Shaping a minibinder against a DUF1651 protein

The target is a DUF1651 domain-containing protein from Synechococcales, or possibly one domain of it: MPNKDRPLVDRHAPKNGVGWLVNAQQGKVCNFTNDSPTAHAQWVIVETRPLRGSGQPVIRRMLRHNAIEAWETMQKSGGWKRCQPRW

The starting design is a minibinder of 90 residues: SAKEEVLQAIENPGISSSEIIDLMQALAPNLSRQEIIELGIKLIKREKGLSKKIEKIAKRAVDEILSNPSKTNEEMIEIFDQVIFLADNQ

Modelled complex:
């Protein structure tokens, strides 16, 4: 069974390319969405929003390998936990 | 100048690295390739406590920019932004 906890390594299914992290201490939620229309240029959209209240979303585009590193590092040492979709 | 505006922002600890990236993108048409490389490196060096892994990624990002003269100003700044994101969330 593919590992749903690593959505950024599965480039064959758009829905499998979506991941969600929350950091309750910072009050933030982050979405990673695969945006790789070609195998040559593999991109991930990373969107961060406040967990509660209003605020401008921060959106960035990352190369897939950098997004995978961020996904792993945020959970391992950054205090982020996987969560259900928040928008 | 555009370069000096970005340098002033880098030297101001009250301005976040993400805000500086936004400033660089806004000023990208007024910055030369060499200026963007210089400013991006200075921005990365402003980050404290980078892990060895993130330092290697930063070096590879700079090498990629240097090896690919066809990258646009916006593309180069995007690469620096990715390193900044990694550094801020390590």
């Amino acid at each position: 069974m593919p590992n749903k906890d690593r959505p950024l390594v599965d480039r064959h299914a758009p829905k499998n390319g979506v991941g969600w992290l929350v950091n309750a201490q910072q009050g933030k939620v982050c979405n990673f969405t695969n945006d790789s229309p070609t195998a040559h240029a593999q991109w991930v959209i990373v969107e961060t929003r406040p967990l509660r209240g209003s605020g401008q979303p921060v959106i960035r585009r990352m190369l897939r390998h950098n997004a995978i590193e961020a996904w792993e590092t945020m959970q391992k040492s950054g205090g982020w936990k996987r969560c259900q979709p928040r928008w | 100048s555009a370069k000096e505006e970005v340098l002033q922002a880098i030297e101001n600890p009250g301005i976040s690295s993400s805000e500086i990236i936004d400033l660089m993108q806004a000023l990208a048409p007024n910055l030369s390739r060499q200026e963007i490389i210089e400013l991006g490196i200075k921005l990365i060096k402003r980050e404290k406590g980078l892990s060895k892994k993130i330092e290697k990624i930063a070096k590879r990002a700079v090498d990629e920019i240097l090896s690919n003269p066809s990258k646009t100003n916006e593309e180069m700044i995007e690469i620096f932004d990715q390193v900044i994101f990694l550094a801020d969330n390590q």

The site on the target spans strands, a helical stretch and nearby loops. The strands supply the nonpolar W43, V46, M62 and L63, along with the positively charged K28, R60 and R61. The helical part includes H65, N66, E69, A70, T73 and M74, and the loops add Q26 and W80. The binder meets this surface mainly with its fifth helix, supported by its fourth.

All structures and binding outcomes here come from computational prediction, not from measurement. Each variant is compared with the template, meaning the best design so far, which at first is the starting design.

What does F85A, in the binder's fifth helix, do?

Result: The variant is predicted to bind far worse. F85 lies against the target's V46, R60, M62, A70 and M74, a mostly nonpolar patch between strands and helix. Alanine keeps only a methyl group, probably too little to fill that space, and the binder can no longer be placed reliably.

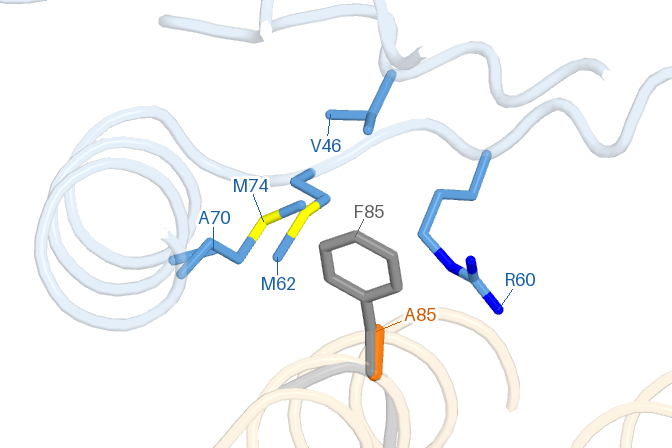
F85A is laid onto the template's pose, with the old side chain in gray, the new one in orange and target residues V46, R60, M62, A70 and M74 in blue. The close-ups each come from a single predicted structure, whose polar contacts are dashed; a bond that most other predictions lack is treated as absent in the text.

How does K53R, in the fourth helix, fare?

Result: Predicted binding is about the same, and the template stays. Arginine keeps the lysine's packing and salt bridge with the target's E69 and also pairs with E72. That extra salt bridge brings no evident benefit.

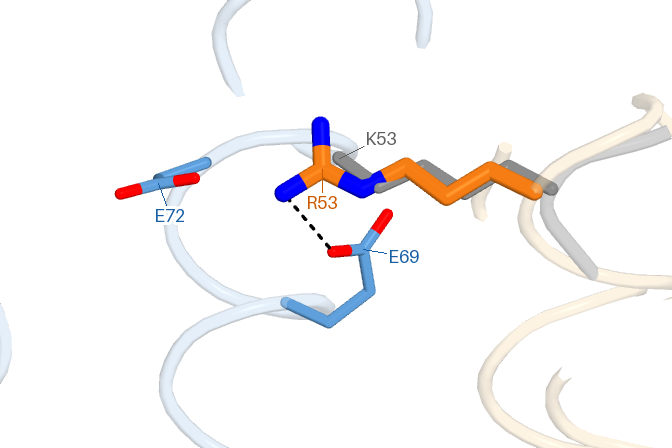
K53R is shown with the target's E69 and E72.

What happens with F85D?

Result: The predicted effect is strongly negative, and no dependable binding pose emerges. Aspartate removes the ring that rests on the target's V46, M62 and M74. It also brings a charge that is likely costly to bury among them, even with the target's R60 nearby.

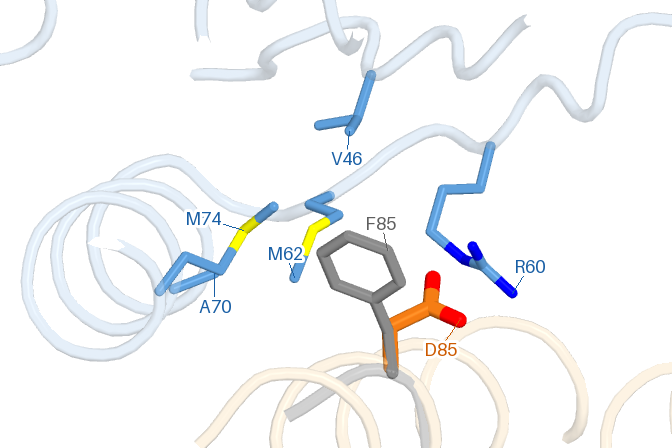
F85D is overlaid on the template's pose beside target residues V46, R60, M62, A70 and M74.

What is the effect of E78L, earlier in the fifth helix?

Result: This is a predicted loss. The binder's E78 forms a salt bridge with the target's R61, whereas leucine finds no lasting partner. The edit seems to give up an interaction for nothing in return.

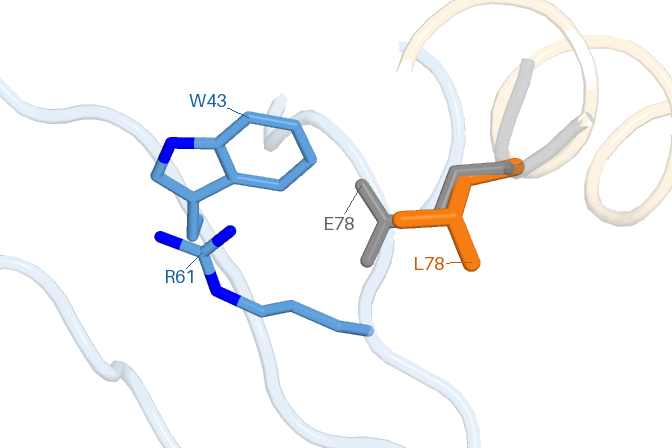
E78L appears with the target's W43 and R61.

How does F85N compare with the template?

Result: It is predicted to bind much worse, and the binder's placement becomes uncertain. Asparagine is neutral, but it is short and polar, which suggests that losing the large nonpolar ring is damaging even without an added charge.

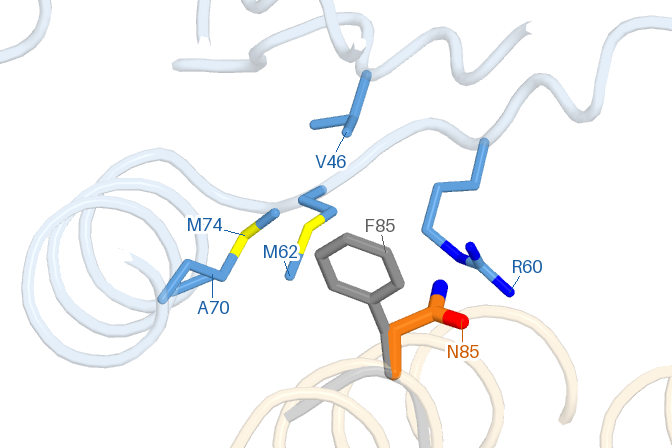
F85N is laid onto the template's pose among target residues V46, R60, M62, A70 and M74.

What does Q82H, in the middle of the fifth helix, change?

Result: The variant is predicted to bind better and becomes the template. Glutamine touches the target's M62 and hydrogen bonds to N66 and the L63 backbone. Histidine instead lies against N66, E69 and A70 and hydrogen bonds to E69, so a ring with polar atoms appears to suit this helical surface.

The whole pose shifts too, which may contribute. The binder's K53 moves its packing from the target's E69 to T73, the binder's L86 also reaches T73, and its E78 settles against the target's W43.

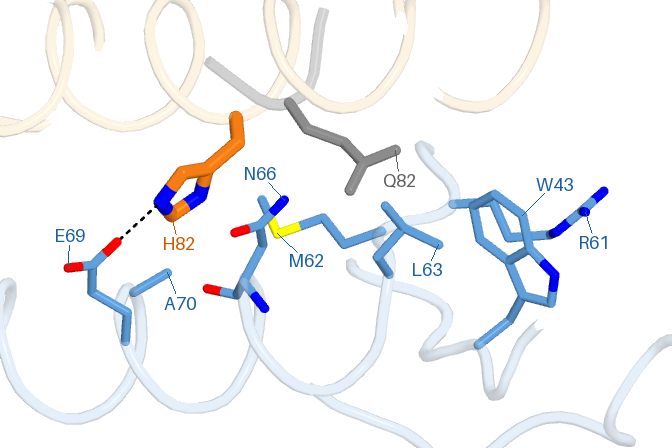
Q82H is shown with target residues M62, L63, N66, E69 and A70.

With H82 in place, what does the neighboring edit D81G do?

Result: It gives a predicted gain, so the template now carries Q82H and D81G. The aspartate's salt bridge with the target's R60 disappears, and glycine hardly grazes that residue. R60 leaves the binder's F85 and engages the second helix, hydrogen bonding with S18 and resting against I21. Glycine usually destabilizes a helix, but here it may free the arginine for better partners.

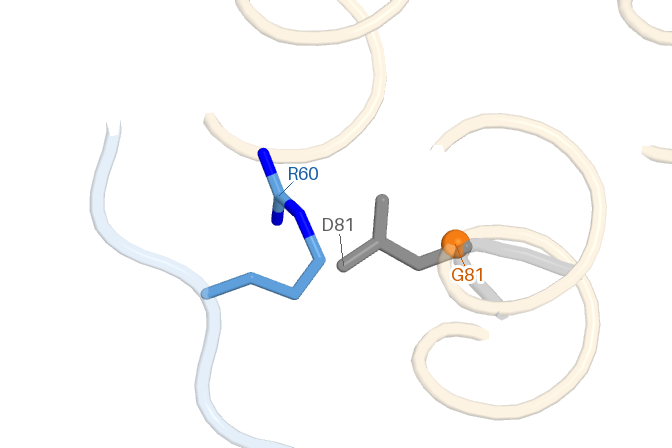
D81G is shown beside the target's R60.

How does E64Y, in the fourth helix, turn out?

Result: The edit is predicted to be harmful. Glutamate hydrogen bonds to the target's H65, while the bulkier tyrosine holds no consistent contact. The backbone hydrogen bond between the binder's S18 and the target's R60 also goes, and either loss could matter.

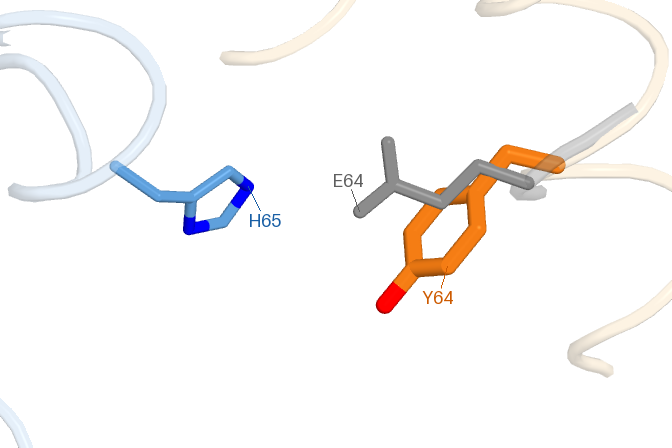
E64Y appears next to the target's H65.

What follows from H82N?

Result: The predicted loss is large. In the template, H82 fits against the target's N66, E69 and A70, with hydrogen bonds to E69 and the N66 backbone. With asparagine there is no trustworthy pose. Its amide can hydrogen bond, but it probably lacks the reach of glutamine and the packing surface of histidine.

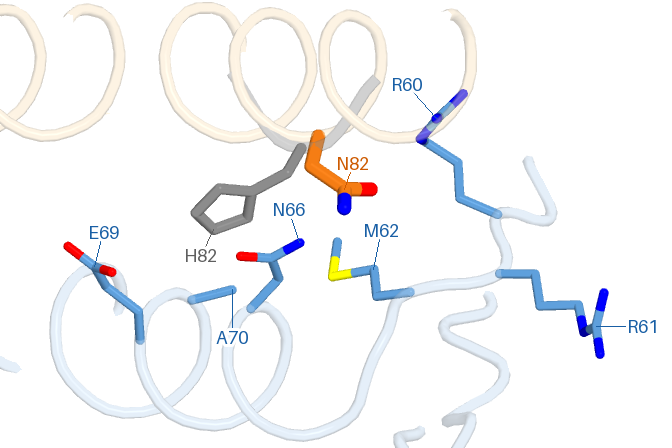
H82N is shown with target residues M62, N66, E69 and A70.

What does S18P do in the second helix?

Result: The variant is predicted to bind worse. Serine hydrogen bonds to the target's R60 through both backbone and side chain. Proline, which has no hydroxyl and constrains the backbone, makes no stable contact. The binder's I21 also loses R60, and its H82 loses the bond to the target's N66 backbone.

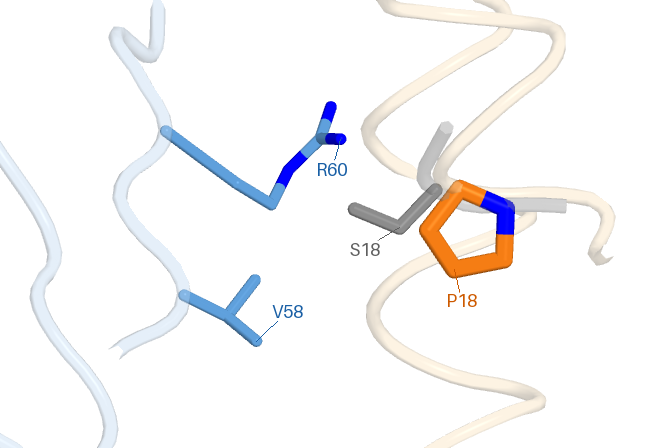
S18P is drawn with the target's V58 and R60.

What about reversing a charge with E78R?

Result: This is predicted to be very harmful. In the current template, E78 lies against the target's W43, M62 and L63 and hydrogen bonds to N66 and the L63 backbone. Arginine touches W43 and R61, placing its positive charge near that of R61, so repulsion is a likely cause. Elsewhere, the binder's K53 ends up near the target's similarly charged K76, and F85 loses the target's A70.

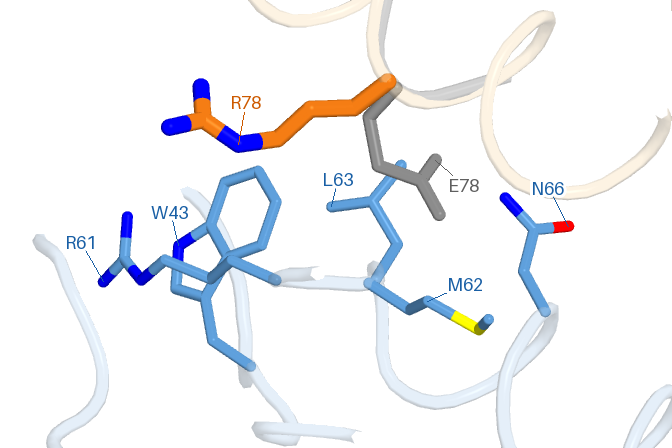
E78R is shown among target residues W43, R61, M62, L63 and N66.

How does the design respond to F85I?

Result: It is predicted to bind far worse, with no reliable arrangement on the target. Isoleucine is nonpolar, but its shorter, branched shape presumably cannot span the target's V46, M62, A70 and M74 as the flat ring does.

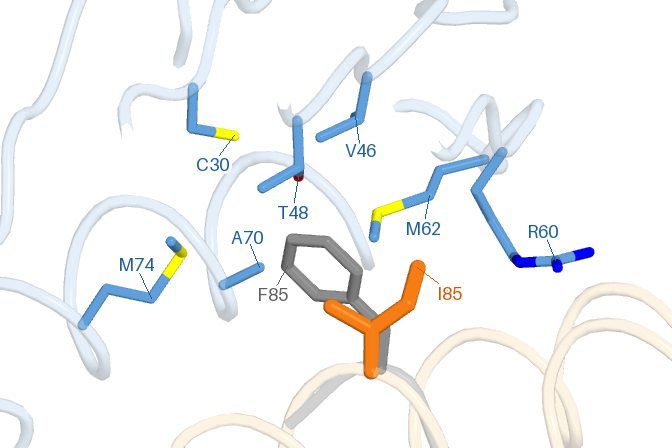
F85I is overlaid on the template's pose with target residues including V46, M62, A70 and M74.

What difference does K53A make?

Result: The edit is predicted to be harmless, though without a gain, and the template keeps lysine. K53 leans on the target's T73, and alanine gives up that contact. Together with K53R, this suggests that the position contributes little.

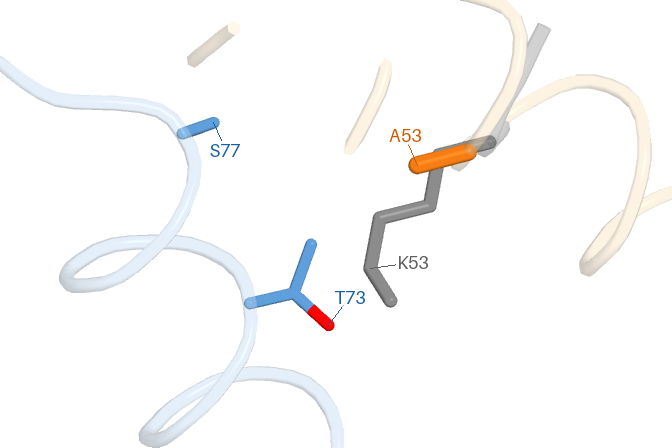
K53A appears with the target's T73 and S77.

What is the outcome of S18F?

Result: The predicted effect is strongly negative. Phenylalanine rests against the target's R60 but makes none of serine's hydrogen bonds to it. As with proline, the binder's I21 loses R60 and its H82 loses the bond to the target's N66 backbone. Bulk seems a poor substitute for a small polar group here.

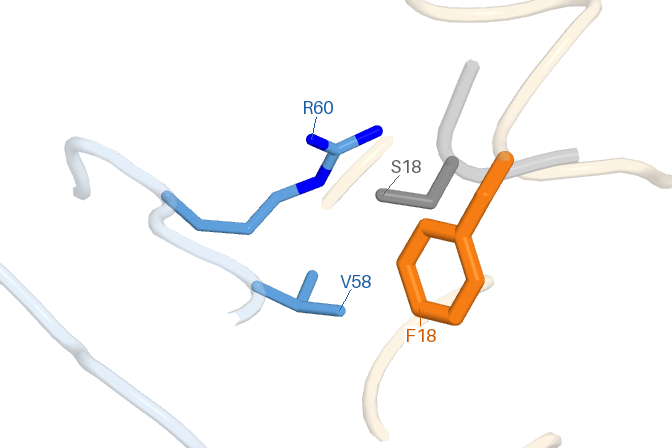
S18F is shown near the target's V58 and R60.

What happens with E78S?

Result: The edit is predicted to be helpful, and it joins Q82H and D81G in the template. Serine keeps the contact with the target's W43 but drops glutamate's interactions with M62, L63 and N66. Meanwhile, the binder's F85 gains the target's C30 and regains R60. A small residue at 78 may let the ring seat more fully, since the local contacts alone do not explain the gain.

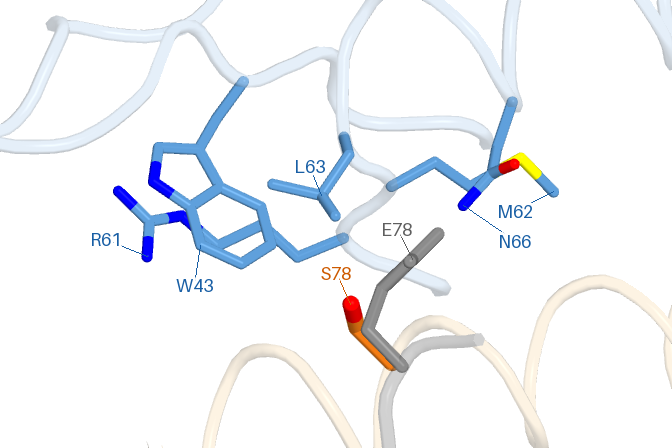
E78S is drawn with target residues W43, R61, M62, L63 and N66.

How does N89E, at the end of the fifth helix, fare?

Result: It is a predicted loss. In the template, N89 hydrogen bonds to the target's K28, rests on W80 and makes backbone hydrogen bonds with Q26 and W80. Glutamate forms a salt bridge with K28 and keeps the Q26 bond and W80 packing, but loses the W80 bond. The binder's D88 also loses its backbone bond to K28, and F85 slips from the target's C30 and R60. These losses apparently outweigh the new charge pair.

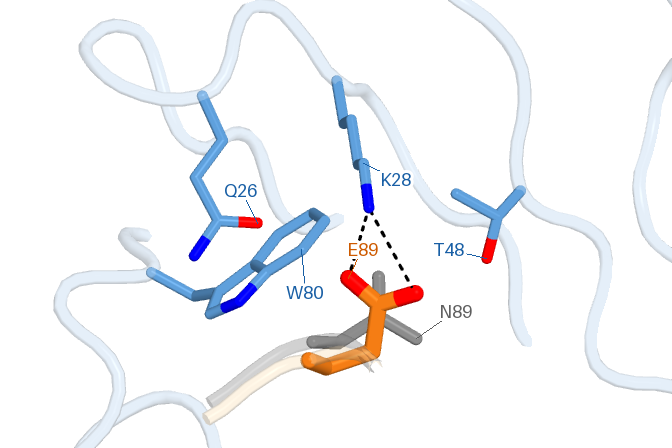
N89E is shown with the target's Q26, K28, T48 and W80.

What does F85L do?

Result: The variant is predicted to bind much worse. Leucine still touches the target's V46 and R60, but not C30, M62, A70 or M74. It appears too small to connect the strand side of the patch to the helical side.

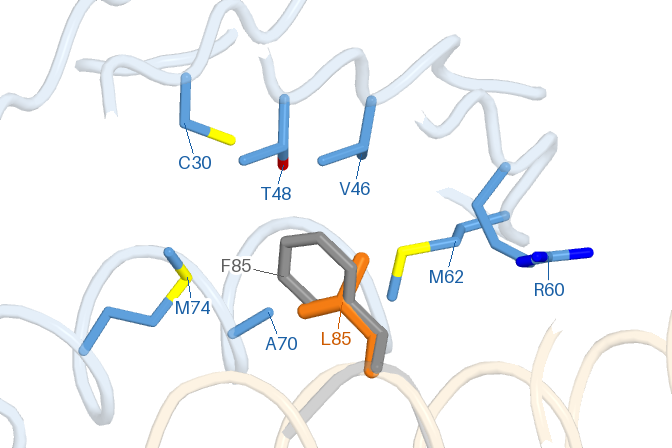
F85L appears among target residues C30, V46, R60, M62, A70 and M74.

What is the effect of D88S, also in the fifth helix?

Result: Predicted binding is essentially unchanged, so the template stays. The hydrogen bond to the target's K28 uses the backbone and survives the edit, which may explain the tolerance. The binder's F85 loses touch with the target's R60 at no clear cost.

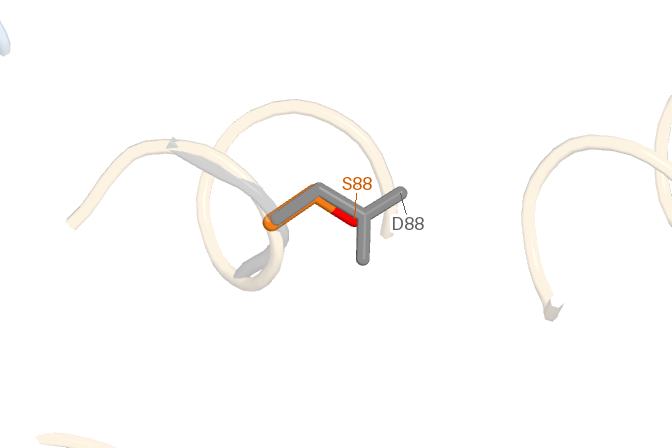
D88S is shown with no target residue close enough to draw.

The best design overall carries E78S, D81G and Q82H, and it is predicted to bind far better than the start, with a confidently modelled interface: SAKEEVLQAIENPGISSSEIIDLMQALAPNLSRQEIIELGIKLIKREKGLSKKIEKIAKRAVDEILSNPSKTNEEMISIFGHVIFLADNQ

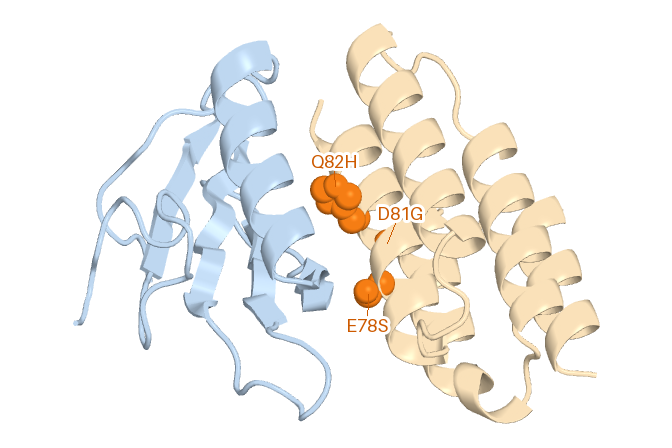
The final complex has the target in pale blue, the binder in pale orange and the side chains that differ from the start as orange spheres.

The predictions favor a binder anchored by phenylalanine at 85, spanning the target's C30, V46, R60, M62, A70 and M74. Every replacement tried is a large predicted loss, even the nonpolar leucine and isoleucine. At 82, they favor histidine, which both packs against and hydrogen bonds to the target's helix at N66 and E69, over glutamine and especially asparagine.

Nearby, small side chains are preferred: serine at 78 against the target's W43, glycine at 81, and serine at 18 to hydrogen bond with the target's R60. Toward the edges, the predictions favor keeping glutamate at 64 for the target's H65, and asparagine at 89 for its Q26, K28 and W80. Binder positions 53 and 88 tolerate the edits tried.

They disfavor leucine at 78 and, more strongly, arginine there beside the target's R61, as well as proline or phenylalanine at 18. Salt bridges alone are a poor guide on this surface: adding one at 53 or 89 brings no predicted gain, while the edit that removes one at 81 does.